# Shaping a minibinder interface on MoaE

The target is the molybdopterin guanine dinucleotide biosynthesis protein MoaE from Euryarchaeota: MIKIQKENFSIDEELKKIKNDKCGASVIFLGTVKSEMNGKKVMKLELDAYVEMAEKKLHEIEIDAKKKYSIVESSIIHRYGELCVGDSIVLIIVKSIDRTKSFEAAKYILERLKEEAPLFKKEYMEDKVFWHGGI

The starting design is a minibinder of 94 residues: MSKEDEEALRARIKAEQEAFRKRLVKNIFKMVDFGLEYFKGYEKFLLRKQKNLKKMMKRAKPGDLDADEAEKEEKLLKELLEATREEIKKKEAQ

Backbone model:
């Protein structure tokens, strides 16, 4: 299940949506807004996305990961809009019968997402605004 | 922060921005597998970002907006828009 959204999410709720009793392994990656970058205080993060393209790209990544690592269930949620320090940004859930492949798949999804997703990031520091590429 | 530390930070940020720009341009060409409709949607998205950048520059108070960073974003959006329109033209000719 893929979602690009402004709204926050619940890890518990997302886990329940993809519950599968055949899977003994779940890997969860949660990305959050850091409080500092290079010794400077982060004030907020602004993320912008072309939602339709980002969702299609994440869907391709999910399909490839399921094939490569034999994943049974997965969920990828990425937020956009204005986010405060400590806010959740991205959730990746991978469920499989094999814990090693579940870790590998989660890493694969995250790495491809960072490289290929059309997400624009601006980071507001205490004295300046910096835009950055990707997540 | 020392002058050398600030110069190192700026160099790192510049390198990150250049890497991001290259990845975005590359990813547009990887979008060849996306249909014409997705590229037309991306064009609209980029035009919206240009409009929003112009509004932000108009509303900025002295010191609120780094002029160098705004110029870099404007250049990136122009490059992405040109590449996107080129892909639209190619797909419409098919």
């Amino acid at each position: 299940m893929i979602k690009i959204q402004k709204e926050n999410f619940s890890i518990d709720e997302e886990l329940k949506k993809i519950k599968n009793d055949k899977c003994g392994a779940s890997v969860i990656f949660l990305g959050t807004v850091k409080s500092e970058m290079n010794g400077k205080k982060v004030m907020k993060l602004e993320l912008d996305a072309y939602v339709e393209m980002a969702e299609k790209k994440l869907h391709e990544i999910e399909i490839d990961a399921k094939k490569k690592y034999s994943i049974v269930e997965s969920s990828i949620i990425h937020r956009y809009g204005e986010l405060c320090v400590g806010d959740s940004i991205v959730l990746i859930i991978v469920k499989s019968i094999d814990r090693t492949k579940s870790f590998e798949a989660a890493k694969y999804i995250l790495e491809r997402l960072k490289e290929e997703a059309p997400l624009f990031k601006k980071e507001y520091m205490e004295d300046k605004v910096f835009w950055h590429g990707g997540i | 922060m020392s002058k050398e530390d600030e110069e190192a930070l700026r160099a790192r940020i510049k390198a990150e921005q250049e890497a991001f720009r290259k990845r975005l341009v590359k990813n547009i060409f990887k979008m060849v597998d996306f249909g014409l409709e997705y590229f037309k949607g991306y064009e609209k998205f980029l035009l919206r970002k240009q409009k929003n950048l112009k509004k932000m520059m108009k509303r900025a108070k002295p010191g609120d907006l780094d002029a160098d960073e705004a110029e870099k974003e404007e250049k990136l959006l122009k490059e992405l828009l040109e590449a996107t329109r080129e892909e639209i033209k190619k797909k419409e000719a098919q």

The site spans strands, loops and helices of the target. It offers the aromatic side chains of Tyr50, Phe120, Phe130 and Trp131, along with charged neighbours such as Asp48, Lys122 and Lys128. One target helix contributes Met53, Lys56 and Lys57, and another contributes Glu115 and Glu116. The binder meets this surface with three helices and their connecting loops.

Every structure here is a prediction, and every effect on binding is computed from those models rather than measured. Each candidate is made from, and compared with, the best design so far, called the reference. At first, the reference is the starting design.

## Helix 2 and the strand around the target's Asp48

Where the binder's Phe45 is changed to Val, predicted affinity slips. In the reference, this helix 2 ring rests against the target's Asp48, Ala49, Tyr50 and Phe120, whereas the valine candidate has no reliable modelled placement. Valine is probably too short to span that patch, and its branching next to the backbone suits a helix poorly. Phe45 stays.

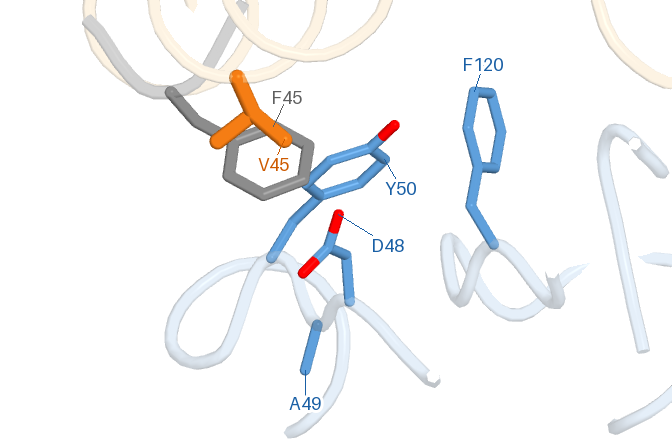
Phe45 to Val beside the target's Asp48, Ala49, Tyr50 and Phe120, with the old side chain gray, the new one orange and target residues blue. The close-ups each come from a single predicted structure, whose polar contacts are dashed; the text goes by what most predictions agree on, which may be fewer bonds.

If Gly41 to Met and Lys49 to Arg are introduced together in helix 2, the predicted verdict for binding is impairment. Binder Gly41 only grazes the target's Tyr50, while Lys49 forms a salt bridge with the target's Asp48 and lies against Phe120. With both changed, the model cannot place the binder with confidence. Methionine may crowd the interface, or arginine may fit poorly despite keeping the charge, but the effects cannot be separated. Neither substitution is kept.

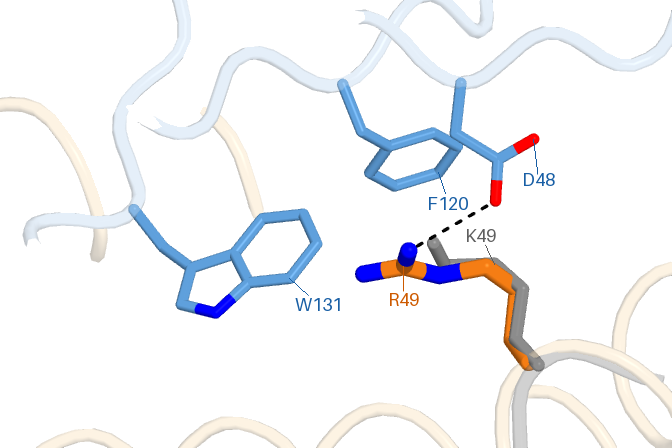
Lys49 to Arg, shown with the target's Asp48, Phe120 and Trp131.

## Helix 1 and the loop that follows it

The likely effect of Gln17 to Trp, in the binder's helix 1, is that binding gets neither stronger nor weaker. Glutamine leans on the target's Trp131, and tryptophan keeps that contact while also reaching His132. Touching more of the target does not necessarily make a better interface, and the reference is unchanged.

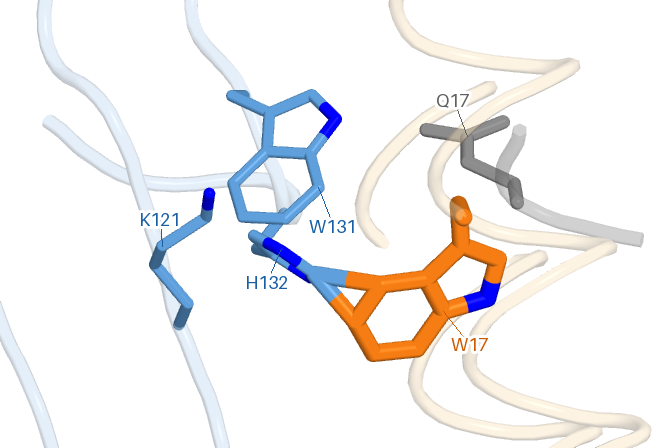
Gln17 to Trp, shown with the target's Lys121, Trp131 and His132.

Where Gln17 to Tyr is combined with Phe34 to Gln, computed affinity falls. In the reference, Gln17 touches the target's Trp131, and Phe34, in the loop after helix 1, lies along the target's Lys56 and Lys57. The candidate's position is too uncertain to read new contacts. Lysine has a long hydrocarbon stem that a ring can cover, so losing Phe34 is a plausible cause, although neither substitution is tested alone. Both are set aside.

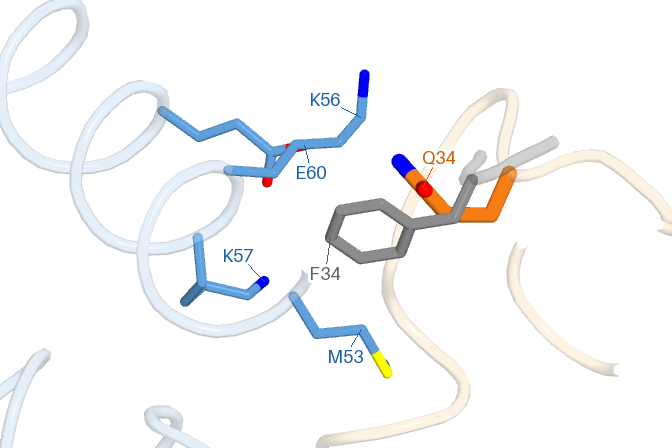
Phe34 to Gln, shown with the target's Met53, Lys56, Lys57 and Glu60.

If Arg23 to Tyr is introduced in helix 1, binding is expected to suffer. The binder's arginine sits against the target's Glu115, and with tyrosine no dependable complex emerges. A flexible, positive side chain probably suits this acidic stretch better than a rigid, neutral ring. Arg23 is retained.

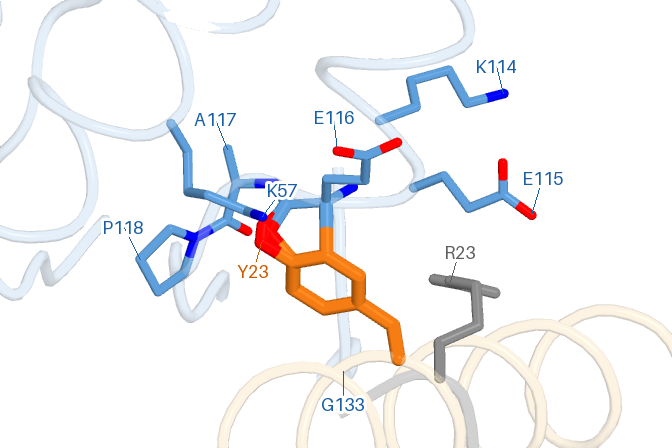
Arg23 to Tyr, with target residues including Lys114, Glu115 and Glu116.

## Helix 2 and its flanking loops

The likely effect of Phe45 to Leu together with Asp66 to Leu is that binding gets weaker. The first substitution removes the ring that covers the target's Tyr50 and Phe120. The second, in the loop before helix 3, removes a salt bridge to the target's Lys128. The model gives no trustworthy arrangement for the candidate, and either loss could be responsible. The reference stands.

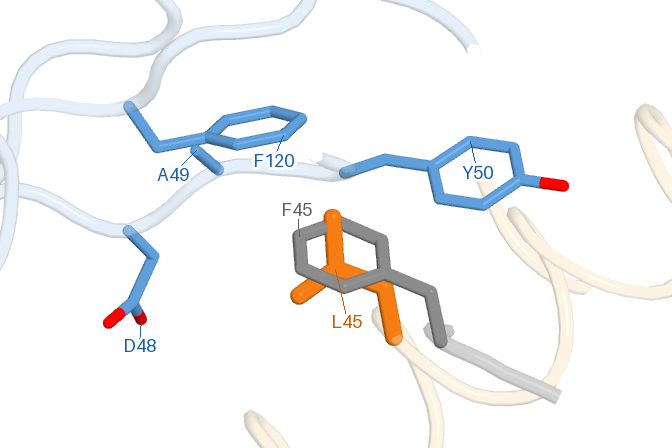
Phe45 to Leu, shown with the target's Asp48, Ala49, Tyr50 and Phe120.

Where the binder's loop residue Phe34 is changed to Tyr, predicted affinity is preserved. Phenylalanine contacts the target's Lys56 and Lys57, while tyrosine contacts Met53 and Lys56 and forms a hydrogen bond to the Met53 backbone. Elsewhere, binder residues Gln17, Leu24 and Met31 lose touch with the target's Trp131, Phe120 and Met53, respectively. The gains and losses may cancel, and Phe34 stays.

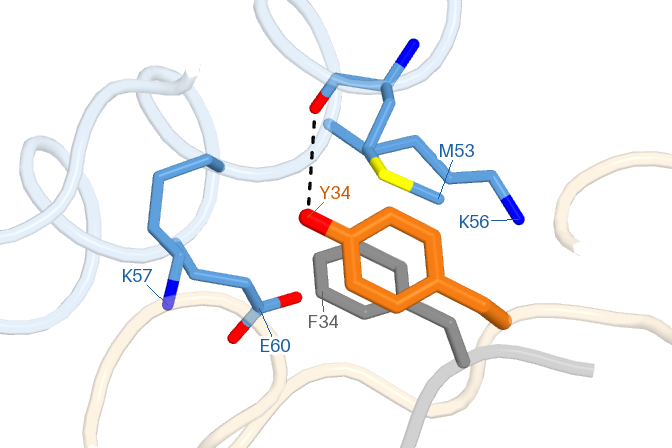
Phe34 to Tyr, shown with the target's Met53, Lys56, Lys57 and Glu60.

If Asp64 to Asn is introduced in the loop before helix 3, the computed verdict is essentially no change. The binder's aspartate merely brushes the target's Val129, and asparagine makes no consistent contact. The charge here seems to matter little, and the substitution is not carried forward.

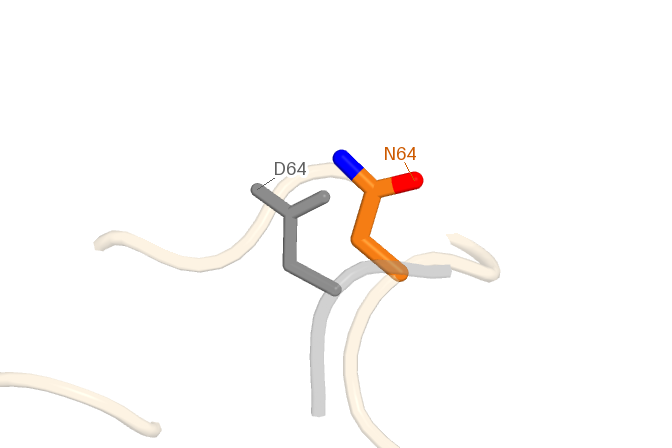
Asp64 to Asn in the binder, with no target residue near enough to be drawn.

The likely effect of Phe45 to Ile is weaker binding. The ring's contacts with the target's Asp48, Ala49, Tyr50 and Phe120 give way to a complex that cannot be modelled confidently. Isoleucine is strongly hydrophobic and larger than valine, so hydrophobicity alone appears insufficient at this helix 2 position. The reference keeps its phenylalanine.

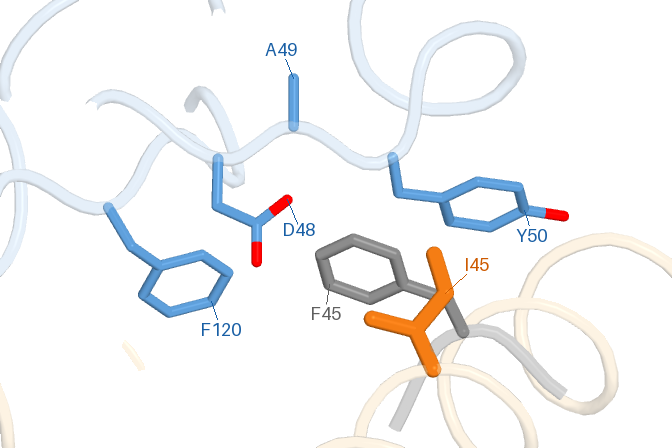
Phe45 to Ile, shown with the target's Asp48, Ala49, Tyr50 and Phe120.

Where Phe45 to Ile is paired with Leu76 to Gly, modelled affinity drops. Binder Leu76, in helix 3, rests on the target's Trp131 in the reference. Glycine removes that side chain and tends to loosen helices, and the candidate has no reliable placement. However, Phe45 to Ile is already unfavorable alone, so the cost of the glycine remains unknown. Neither is kept.

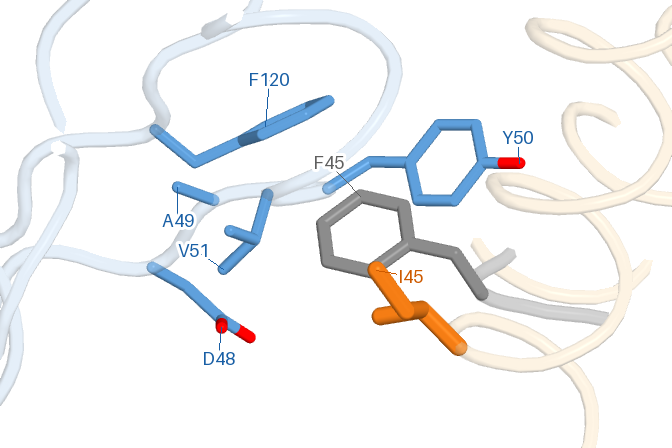
Phe45 to Ile, laid onto the reference's pose, with the target's Asp48, Ala49, Tyr50, Val51 and Phe120.

## Helix 3 and the strand around the target's Trp131

If Glu69 to Ser is introduced in helix 3, the predicted verdict for binding is a large improvement. The binder's glutamate only skims the target's Val129, Phe130 and Trp131. Serine sits against Trp131 and forms a hydrogen bond to its backbone.

The effect spreads beyond that position. Binder Gln17 gains contact with the target's His132, Leu53 with its Trp131, and Met56 with its Lys122, although binder Glu73 loses its salt bridge to Lys122. A reasonable inference is that a short, polar side chain lets the binder settle against the strand, where a long, charged one would be costly to bury. This candidate becomes the reference.

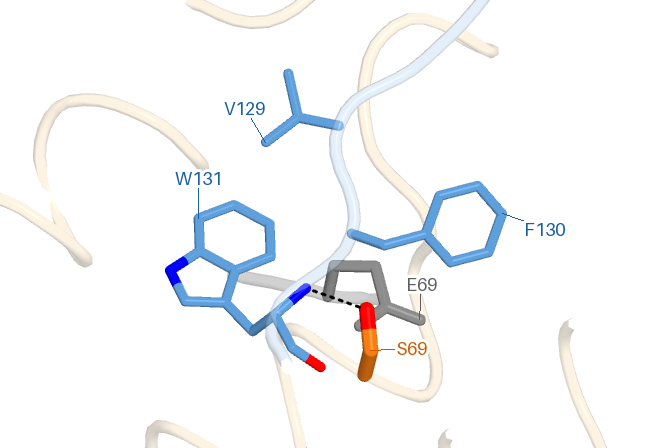
Glu69 to Ser, shown with the target's Val129, Phe130 and Trp131.

## Along the target's helices

The likely effect of Tyr38 to Asp, in the binder's helix 2, is that binding gets stronger. In the current reference, Tyr38 uses its backbone to form a hydrogen bond with the target's Tyr50. Aspartate instead forms a salt bridge with the target's Lys56, and that charge pairing plausibly contributes to the gain.

Contacts along helix 1 shift too. Binder Phe20 and Leu24 now touch the target's Glu115 and Glu116, respectively, and the backbone of binder Asn27 forms a hydrogen bond with the target's Lys57. Meanwhile, binder Met1 leaves the target's Lys40, and Leu9 leaves its Met37 and Asn38. Asp38 joins Ser69 in the reference.

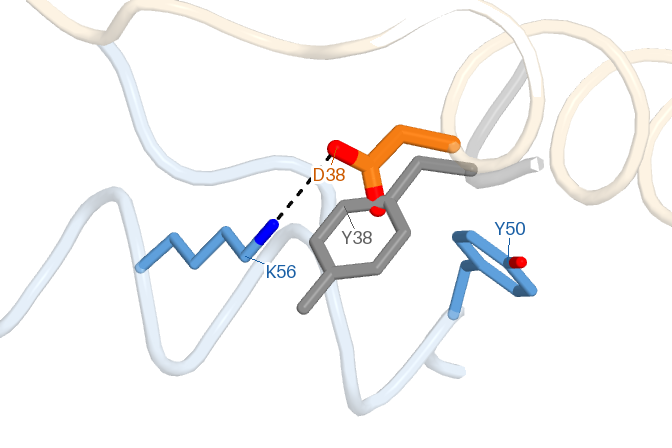
Tyr38 to Asp, shown with the target's Tyr50 and Lys56.

Where Leu24 to His and Gly35 to Thr are made together, predicted affinity climbs. In helix 1, histidine keeps leucine's contact with the target's Glu116 and adds a hydrogen bond to the backbone of Glu115. In the following loop, glycine has no lasting contact, and threonine just reaches the target's Lys56. Histidine may suit the polar surface better, and threonine may restrain the loop, but neither can be credited alone. Both are carried forward.

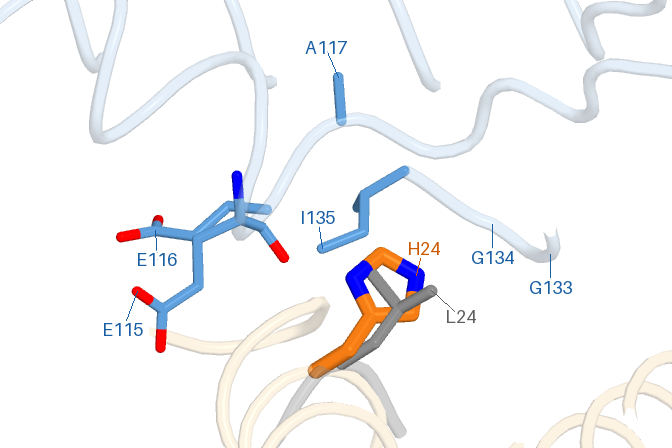
Leu24 to His, with target residues including Glu115, Glu116 and Ala117.

If Ile28 to Val in helix 1 and Lys72 to Phe in helix 3 are introduced, binding is expected to improve. Binder residue 28 keeps the hydrogen bond from its backbone to the target's Lys57, but valine loses isoleucine's contact with the target's Pro118. Lys72 has no regular partner, whereas phenylalanine lies on the target's Gly133. Glycine leaves its backbone accessible to a flat ring, which could explain the gain, though the pairing leaves that open. Both substitutions enter the reference.

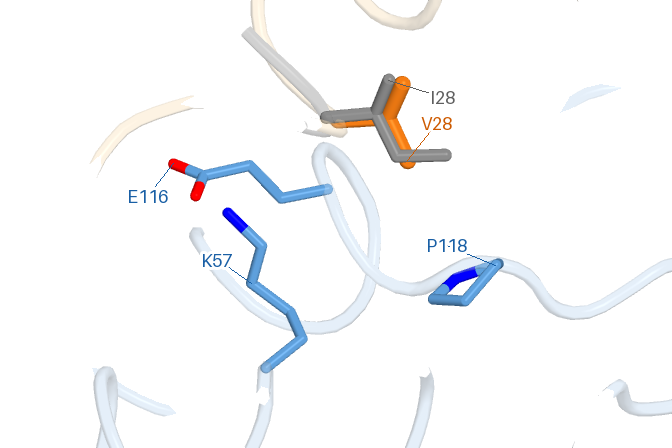
Ile28 to Val, shown with the target's Lys57, Glu116 and Pro118.

## Around the target's aromatic side chains

The likely effect of Phe45 to Arg, in helix 2, is that binding weakens. Arginine forms a salt bridge with the target's Asp48 and still touches Tyr50, but it gives up the ring's contacts with Ala49 and Phe120. The new charge pair apparently fails to repay the lost packing, perhaps because binder Lys49 already pairs with that aspartate. Together with the valine and isoleucine candidates, this suggests that the patch prefers a broad, flat, nonpolar side chain. Phe45 stays.

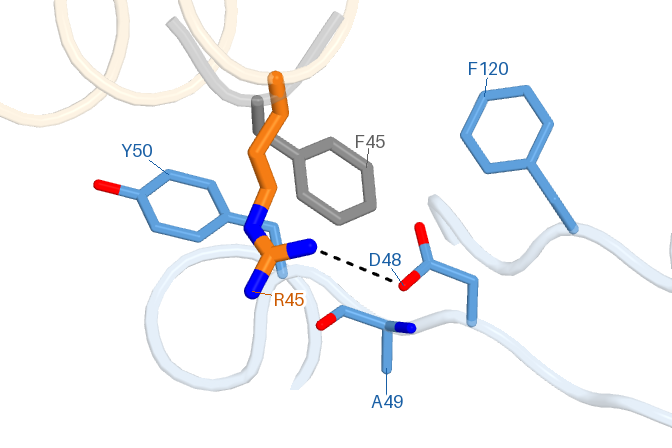
Phe45 to Arg, shown with the target's Asp48, Ala49, Tyr50 and Phe120.

Where the binder's Ala70 is changed to Ser in helix 3, computed affinity holds about level. Both small side chains rest against the target's Trp131, and the hydroxyl adds no hydrogen bond to the target. Binder Val28 picks up a contact with the target's Pro118, without evident benefit. The reference keeps Ala70.

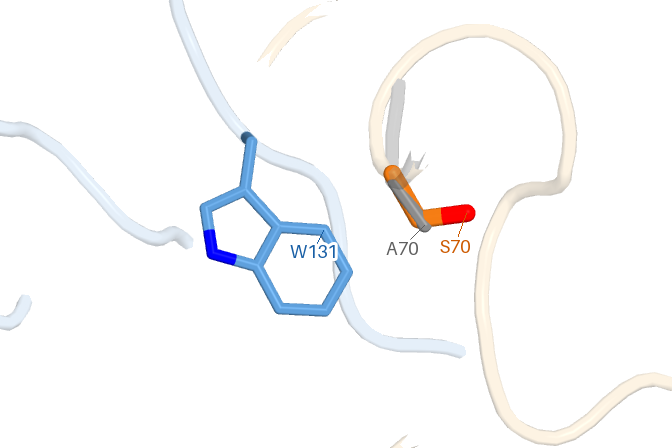
Ala70 to Ser, shown with the target's Trp131.

## The whole interface

The best design of the series carries Leu24 to His, Ile28 to Val, Gly35 to Thr, Tyr38 to Asp, Glu69 to Ser and Lys72 to Phe. Its interface is modelled with confidence, and its predicted binding is far better than that of the starting design.

Its sequence is: MSKEDEEALRARIKAEQEAFRKRHVKNVFKMVDFTLEDFKGYEKFLLRKQKNLKKMMKRAKPGDLDADSAEFEEKLLKELLEATREEIKKKEAQ

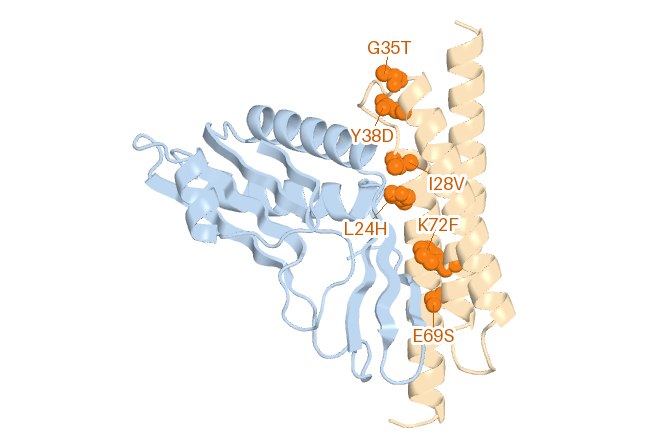
The whole final complex, with the target pale blue, the binder pale orange and the side chains that differ from the start as orange spheres.

Against the target's strands, the predictions favor close packing supported by backbone hydrogen bonds. Binder position 45 does best with phenylalanine covering the target's Asp48, Ala49, Tyr50 and Phe120, next to the salt bridge from binder Lys49. Position 69 does far better with a small, polar serine that reaches the backbone of the target's Trp131. Around these, binder Leu53, Met56 and Leu65 gather on Trp131, the binder's Leu76, Leu77 and Leu80 cover Phe120, and the backbones of binder Asp64 and Asp66 pair with that of the target's Val129.

Along the target's helices, the predictions favor complementary charge, with binder Asp38 facing Lys56 and binder Arg23 facing Glu115. Either phenylalanine or tyrosine serves at binder position 34. A hydrogen-bonding histidine at 24 and a ring at 72 also belong to the favored design, though each is supported only alongside its companion substitution.

The predictions argue against valine, isoleucine or arginine at binder position 45, tyrosine at 23 and glutamate at 69. They offer little reward for tryptophan at 17, asparagine at 64 or serine at 70. Overall, they favor a binder that keeps its ring at 45, stays small at 69 and meets the target's charged helices with opposite charges.